# Sequence variants of a minibinder against a URI-domain protein

The target is a putative endonuclease containing a URI domain, from Alphaproteobacteria.

Target sequence: MEREKQGGWVYIMADRYRGTIYVGSTADLAFRMTQHRKGQGSKFCAEYGLTRLVWMELLPTMQEAMDQEKCVKRWRREWKFALIEKGNPNWCDLFDNILN

Starting binder sequence: SPEERAREEIEELARTFQKNVARLLERYLVDAGKSGSDEWLQQFVENVAGQYGIFKARVADVLAELAARQ

This is the structural model for those sequences.
């Protein structure tokens, strides 16, 4: 009925500095990160221990976040690293930032 | 109005496309400067084409929704 009014998040998980990364999208970043930390976010993240949130971006709609996820997944690995490092050069876990 | 809402949605899609192209260009230029002239050009072009394809598809969706309401 109503168009979706809340945004969507595209985000990157990692296990360590410049390690294995996972690109995902979600309407509820805090809830999704809680799932990931419990090993319930994705089979890939659980298998490789990707619990650190290293990058996120809010888009105006969930469709745009899903679209952005698809695009960023295909980016060169080094360009994904540059994306992370522009605002988070040490790949710190940003989980506490999203609780606010 | 439906027309104003469609305009706003398309303008937002265009801003997202522009931002992503700028990000891709910045990264391409850094790598090309380190490696030589055109080493990463193919990857840059492919990523921009992907972003453009998404932009086109979402603009088409907005226009289809507008036409359905008319």

All structures and outcomes here are computed predictions, and none has been measured experimentally.

## Design 1

With p.Asp31Leu, the binder's predicted affinity for the target falls sharply. Asp31, on the binder's first helix, forms a salt bridge with target Arg76 and a hydrogen bond to target Trp79. Leucine can make neither, which may be why the variant has no reliable pose. The starting design remains the incumbent.

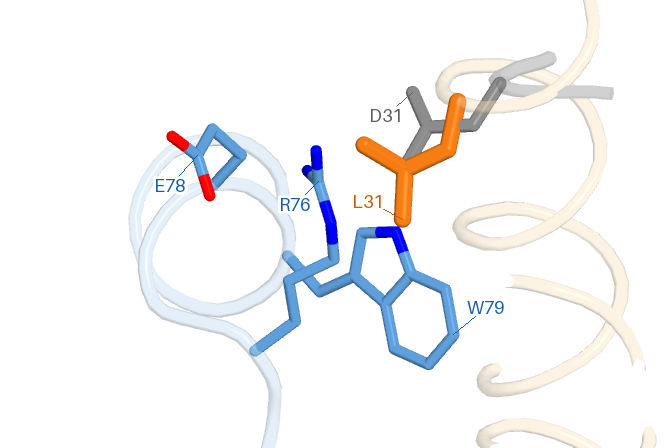
The p.Asp31Leu variant laid onto the earlier pose, with the old side chain gray, the new one orange, and target Arg76, Glu78 and Trp79 blue. In every panel, a dashed line is a polar contact in that particular model; only those that persist from model to model count as bonds in the text.

## Design 2

Relative to the incumbent, p.Ile54Phe is predicted to give a much poorer binder. Ile54, on the binder's second helix, rests against target Asp67. The variant cannot be placed with confidence, perhaps because an aromatic ring is too bulky here, and it is dropped.

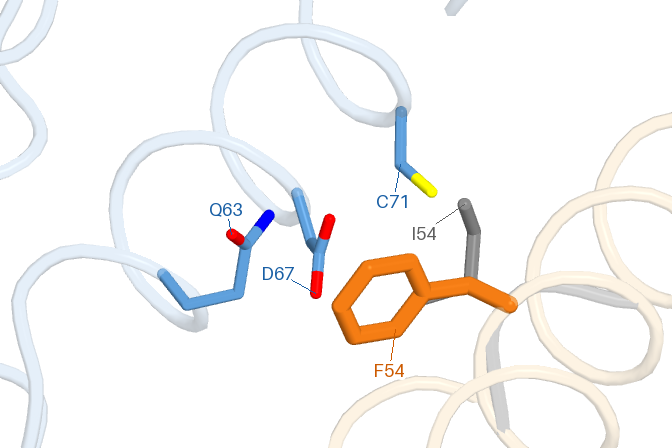
The p.Ile54Phe variant laid onto the earlier pose, beside target Gln63, Asp67 and Cys71.

## Design 3

The modelled effect of p.Glu12Arg/p.Gln42Glu is reduced target engagement. Binder Glu12 touches target Pro60 and lies near the like-charged Glu64, while binder Gln42 makes no consistent contact. Arginine ought to suit that acidic neighbour, so these contacts do not explain the loss, and the new pose is uncertain. The incumbent stands.

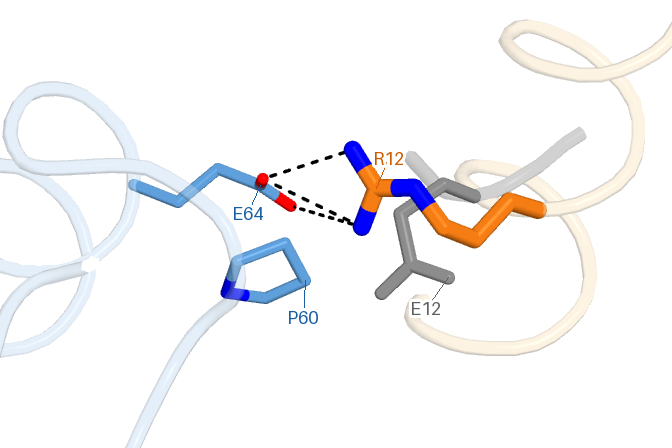
The p.Glu12Arg mutation beside target Pro60 and Glu64.

## Design 4

With p.Trp40Glu/p.Phe44Val, computed affinity drops steeply. On the second helix, Trp40 leans on target Arg76 and Phe44 grazes target Trp79. No dependable pose emerges. Removing two aromatic rings may cost packing at the interface or within the binder, and neither mutation is kept.

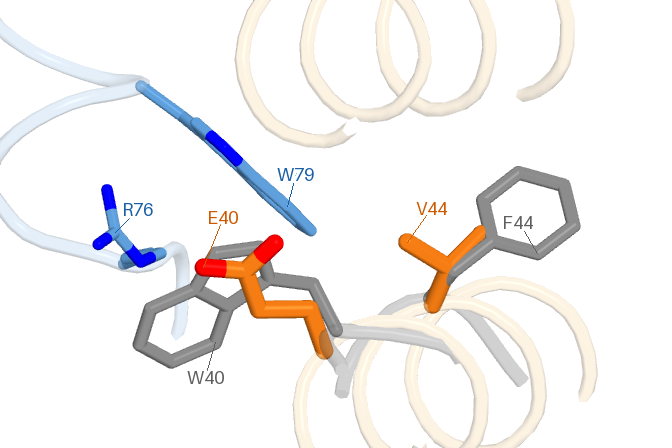
The p.Trp40Glu/p.Phe44Val variant laid onto the earlier pose, near target Arg76 and Trp79.

## Design 5

Compared with the incumbent, p.Arg27Ile makes a much better predicted binder. Arg27, on the first helix, lies against target Trp79 and Ala82. Isoleucine keeps both and adds Leu83, suggesting that this hydrophobic patch prefers a compact, nonpolar partner.

Binder Trp40 and Gln43 gain packing and a hydrogen bond, respectively, with target Trp79, while binder Asp31 loses both its polar contacts. This design becomes the incumbent.

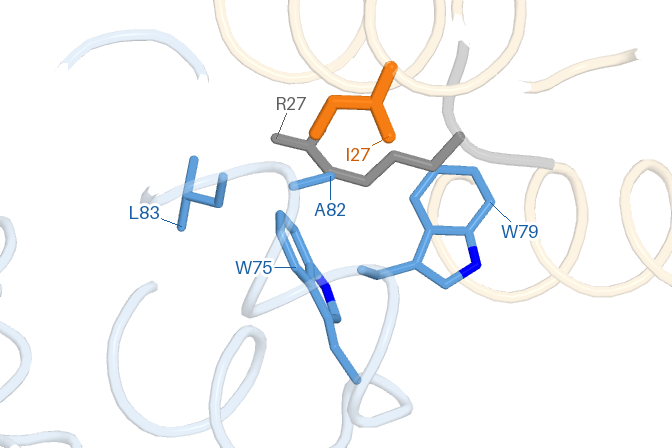
The p.Arg27Ile mutation among target Trp75, Trp79, Ala82 and Leu83.

## Design 6

Predicted engagement is greatly reduced by p.Lys19Gly/p.Asn20Asp. On the first helix, Lys19 pairs with target Glu57 and Asn20 hydrogen-bonds to target Gln68. The variant lacks a convincing pose and is discarded. Glycine removes the salt bridge and may loosen the helix, while aspartate could repel Glu57, but their effects cannot be separated.

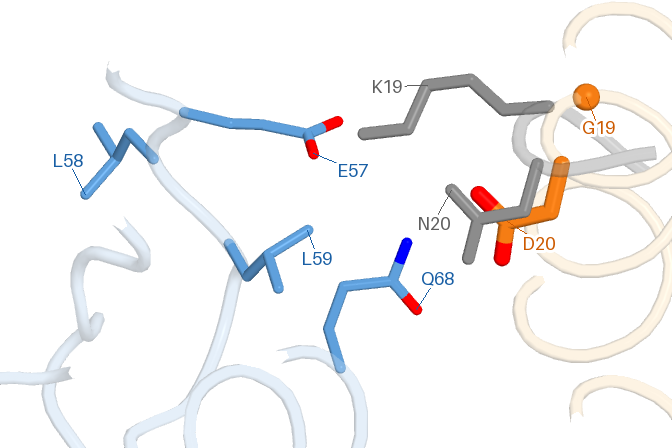
The p.Lys19Gly/p.Asn20Asp mutations near target Glu57, Leu58, Leu59 and Gln68.

## Design 7

With p.Glu26Asp, expected affinity stays about where it was. Binder Glu26 both packs against target Lys86 and forms a salt bridge with it. The shorter aspartate keeps only the bridge, so the extra packing seems dispensable. The incumbent retains Glu26.

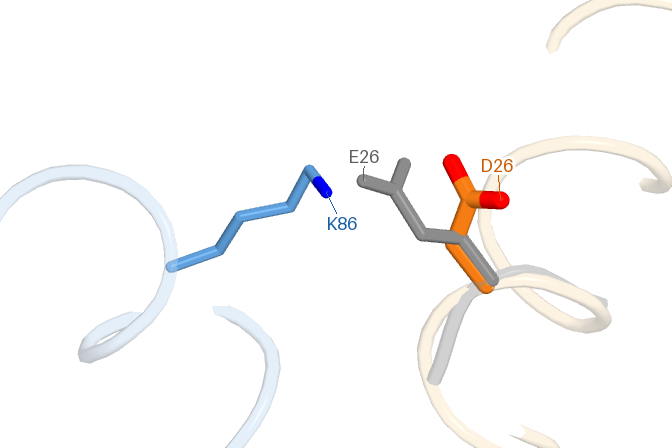
The p.Glu26Asp mutation beside target Lys86.

## Design 8

Relative to the incumbent, p.Glu12Arg alone yields a better predicted binder and is carried forward. Arginine preserves the contact with target Pro60 and replaces a likely repulsion from target Glu64 with a salt bridge. This casts suspicion on p.Gln42Glu in design 3, although that design also lacks Ile27.

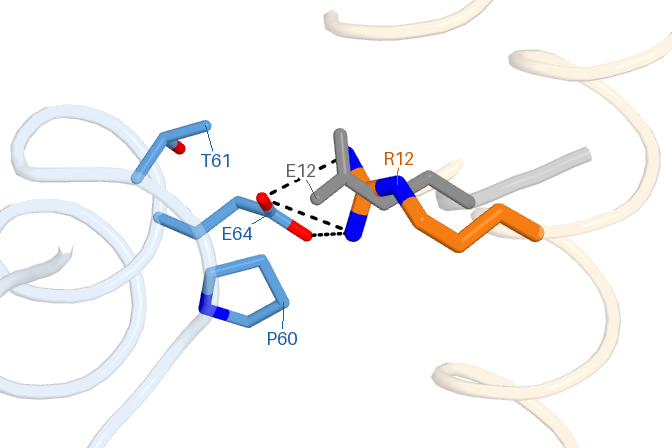
The p.Glu12Arg mutation with target Pro60, Thr61 and Glu64.

## Design 9

The computed effect of p.Tyr28Ile/p.Arg58His is a large loss of engagement. Binder position 28 lets go of target Trp79. On the second helix, Arg58 contacts target Gln63 and pairs with Asp67, whereas histidine touches target Lys70 instead. The pose shifts, with binder Arg12 now bridging to Asp67. Either mutation could contribute, and neither is kept.

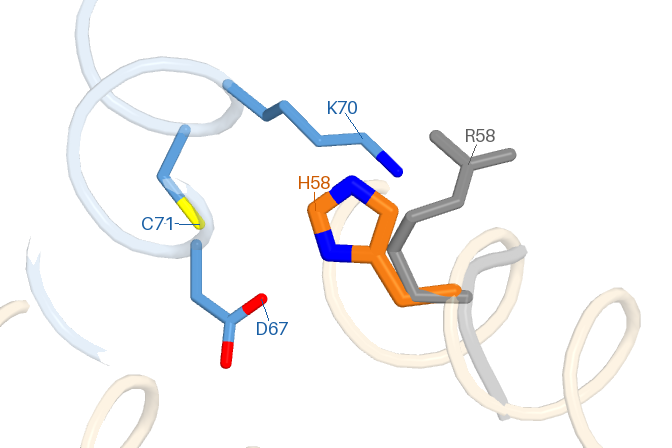
The p.Arg58His mutation near target Asp67, Lys70 and Cys71, with the old binder laid onto the new pose.

## Design 10

With p.Tyr28Ile alone, predicted affinity again falls sharply. Isoleucine still touches target Trp79, but binder Trp40 and Phe44 lose their packing against that ring, and binder Gln43 loses its hydrogen bond to it. Tyrosine appears to organize this cluster, and it stays.

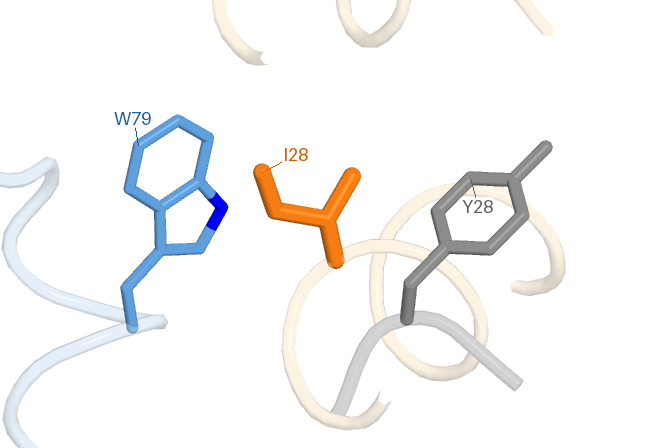
The p.Tyr28Ile mutation beside target Trp79.

## Design 11

Against the incumbent, p.Ile27Arg/p.Asn47Phe is modelled as a far poorer binder and is set aside. Binder Ile27 covers target Trp79 and Ala82, and binder Asn47 sits against target Trp75. The variant has no trustworthy pose. Undoing design 5 is probably costly, so the phenylalanine cannot be judged separately.

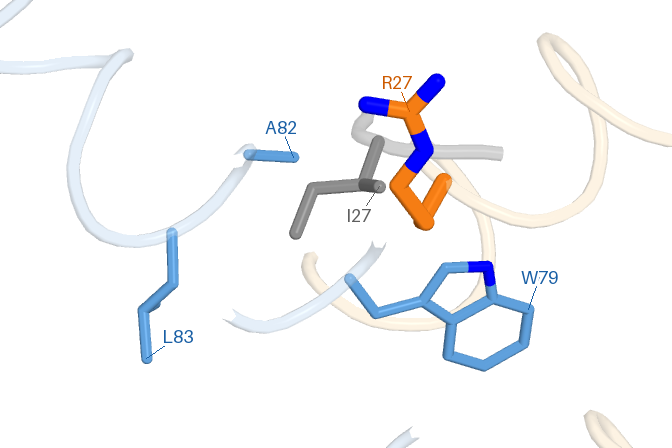
The p.Ile27Arg mutation with target Trp79, Ala82 and Leu83.

## Design 12

Modelled engagement declines with p.Tyr28Phe/p.Gln43Asp. Binder Asp43 gains a salt bridge with target Arg76 but lacks glutamine's hydrogen bond to target Trp79. Binder Phe28 does not maintain tyrosine's contact with that ring, and binder Phe44 disengages too. The new charge pair apparently cannot compensate, and the incumbent holds.

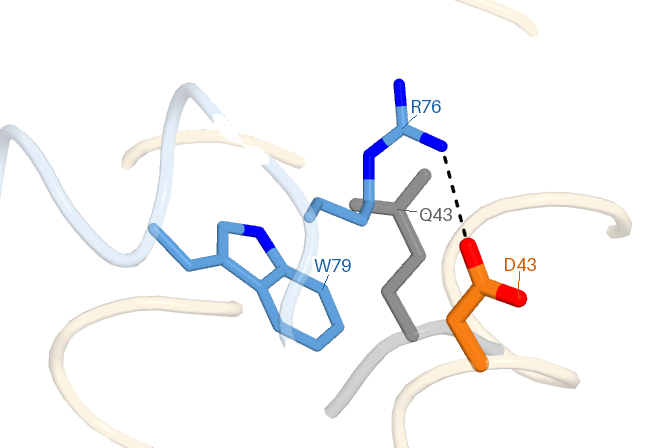
The p.Gln43Asp mutation beside target Arg76 and Trp79.

## Design 13

With p.Arg12Phe/p.Gln51Leu, expected affinity falls a long way. These nonpolar replacements can reproduce neither binder Arg12's salt bridge with target Glu64 nor binder Gln51's hydrogen bond to target Gln68. Either loss might explain why no clear pose is found. Both mutations are dropped.

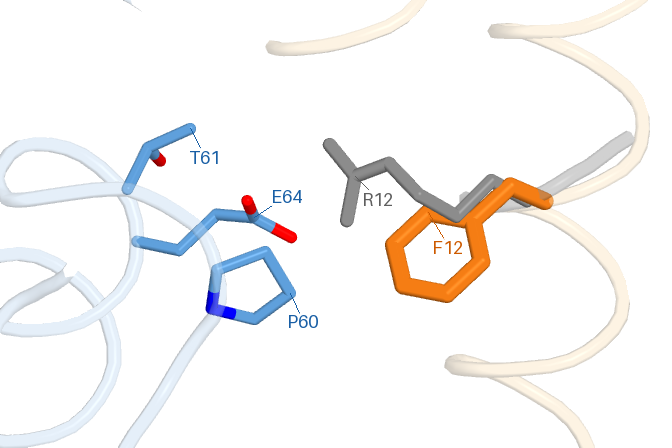
The p.Arg12Phe mutation laid onto the earlier pose, near target Pro60, Thr61 and Glu64.

## Design 14

Relative to the incumbent, p.Asn20Gln gives a roughly equivalent predicted binder. Binder Asn20 only brushes target Gln68, whereas the longer glutamine hydrogen-bonds to both Gln68 and Glu57. Binder Lys19 meanwhile loses its salt bridge to Glu57, so the changes may cancel. Asn20 stays.

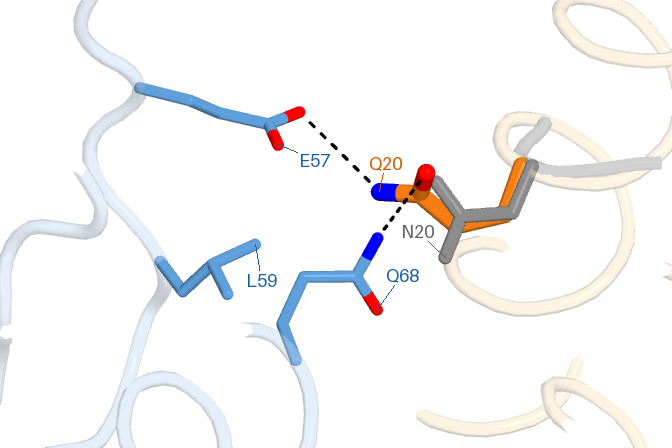
The p.Asn20Gln mutation with target Glu57, Leu59 and Gln68.

## Design 15

The predicted effect of p.Arg23Gln is weaker engagement. Arg23, on the first helix, pairs with target Glu57 and lies against Leu83. Glutamine keeps the packing but not the salt bridge, which suggests that the charge matters. Arg23 is retained.

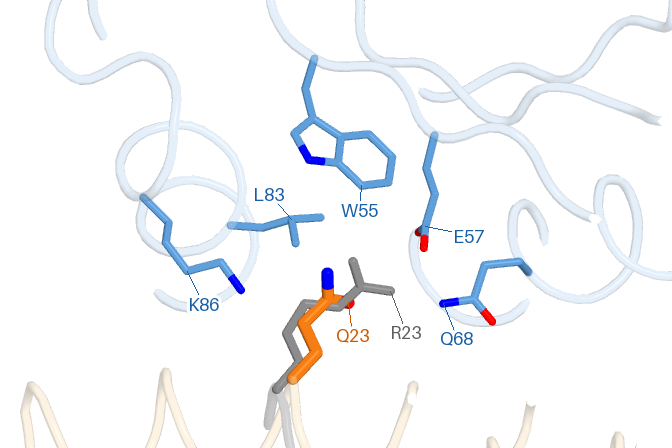
The p.Arg23Gln mutation among target Trp55, Glu57, Gln68, Leu83 and Lys86.

## Design 16

With p.Asp31Leu/p.Ile54Ala, computed affinity rises, and both mutations enter the incumbent. Binder Asp31 has no stable contact by now, whereas leucine packs against target Glu78 and Trp79. Binder Ala54 keeps isoleucine's contact with target Asp67 but gives up Cys71, which binder Gln51 picks up.

Neither mutation can take sole credit. The contrast with design 1 may reflect context, since leucine there displaces an aspartate that still has polar partners.

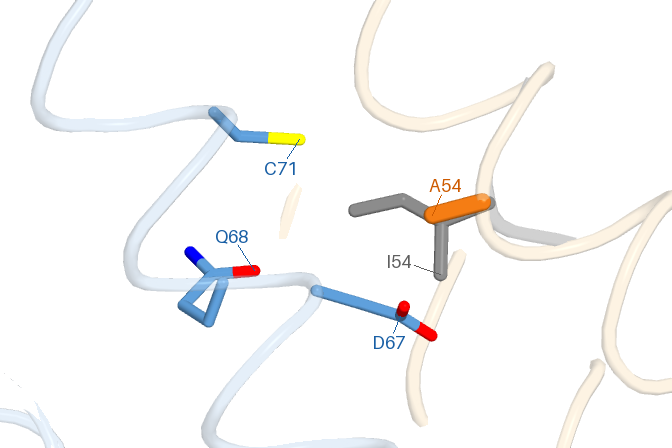
The p.Ile54Ala mutation beside target Asp67, Gln68 and Cys71.

## Design 17

Compared with the incumbent, p.Asn47Asp is predicted to bind far more weakly and is not kept. Binder Asn47 rests on target Trp75, and the variant cannot be positioned reliably. The two side chains are nearly the same size, so the likely problem is a negative charge against the ring or the loss of a hydrogen-bond donor.

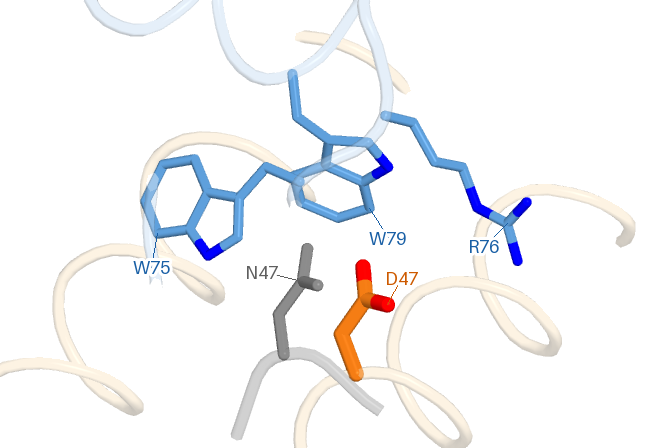
The p.Asn47Asp mutation near target Trp75, Arg76 and Trp79.

## Design 18

Computed engagement is much reduced by p.Ile27Tyr/p.Gln43Val. Binder Tyr27 keeps isoleucine's partners, target Trp79, Ala82 and Leu83, and adds Trp75. Binder Val43 still touches target Arg76 and Trp79 but cannot make glutamine's hydrogen bond. That loss, or crowding by tyrosine, may outweigh the added contacts. The incumbent is unchanged.

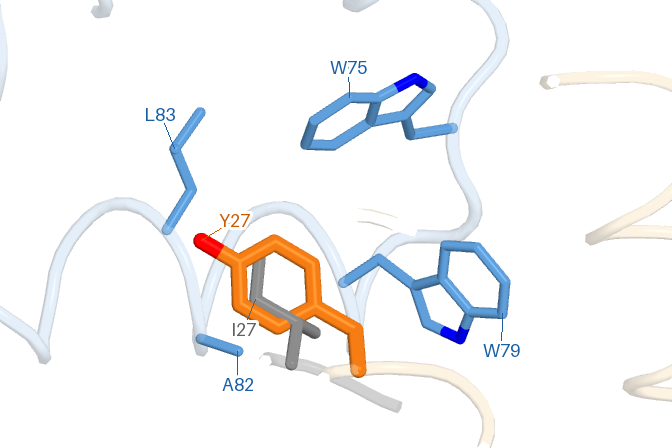
The p.Ile27Tyr mutation among target Trp75, Trp79, Ala82 and Leu83.

## Design 19

With p.Glu26Phe/p.Tyr28Arg, predicted affinity drops heavily. Binder Phe26 trades the salt bridge with target Lys86 for simple packing. Binder Arg28 loses tyrosine's hold on target Trp79, and binder Gln43's hydrogen bond disappears as well. The resemblance to design 10 points toward position 28 without clearing position 26. Neither mutation is adopted.

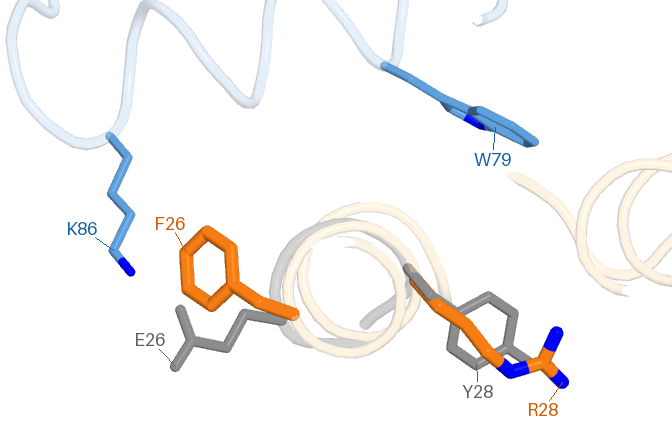
The p.Glu26Phe/p.Tyr28Arg mutations with target Trp79 and Lys86.

## What the predictions favor

The top-ranked variant is design 16, which carries p.Glu12Arg/p.Arg27Ile/p.Asp31Leu/p.Ile54Ala. It has a confidently modelled interface and is predicted to bind far better than the start.

Final binder sequence: SPEERAREEIERLARTFQKNVARLLEIYLVLAGKSGSDEWLQQFVENVAGQYGAFKARVADVLAELAARQ

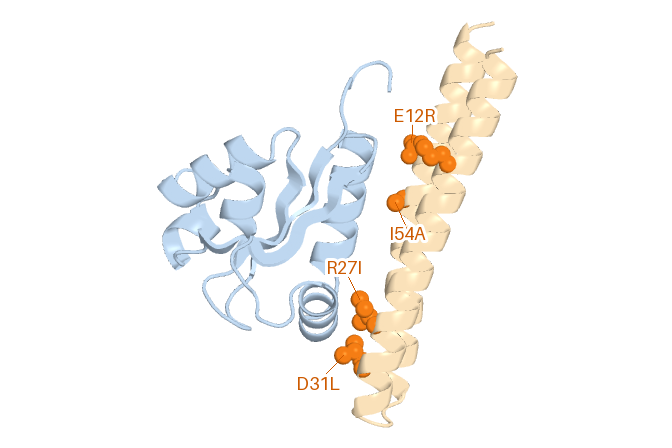
The whole final complex, with the target pale blue, the binder pale orange, and side chains that differ from the start as orange spheres.

The predictions favor a binder that closely surrounds target Trp79 and neighbouring Trp75. On the binder's first helix, that means Leu24, a compact hydrophobic residue such as isoleucine at 27, and tyrosine at 28. The second helix contributes Phe44 and the neutral amides Gln43 and Asn47. Leucine at 31 is favored in the later background, together with a small alanine at 54.

Around this core, the models prefer complementary charges: binder Arg12 opposite target Glu64, Lys19 and Arg23 opposite target Glu57, Arg58 opposite target Asp67, and either acid at 26 opposite target Lys86. Binder Gln51 adds a hydrogen bond to target Gln68, and position 20 accepts either amide. The preferences at 19, 43, 44, 51 and 58 rest on contacts and paired mutations, and that at 24 on contacts alone.

The predictions argue against arginine at binder position 27, isoleucine at 28, aspartate at 47, a bulky ring at 54, and removing the charge at 23. Added contacts count for little when they come with a disrupted cluster around target Trp79.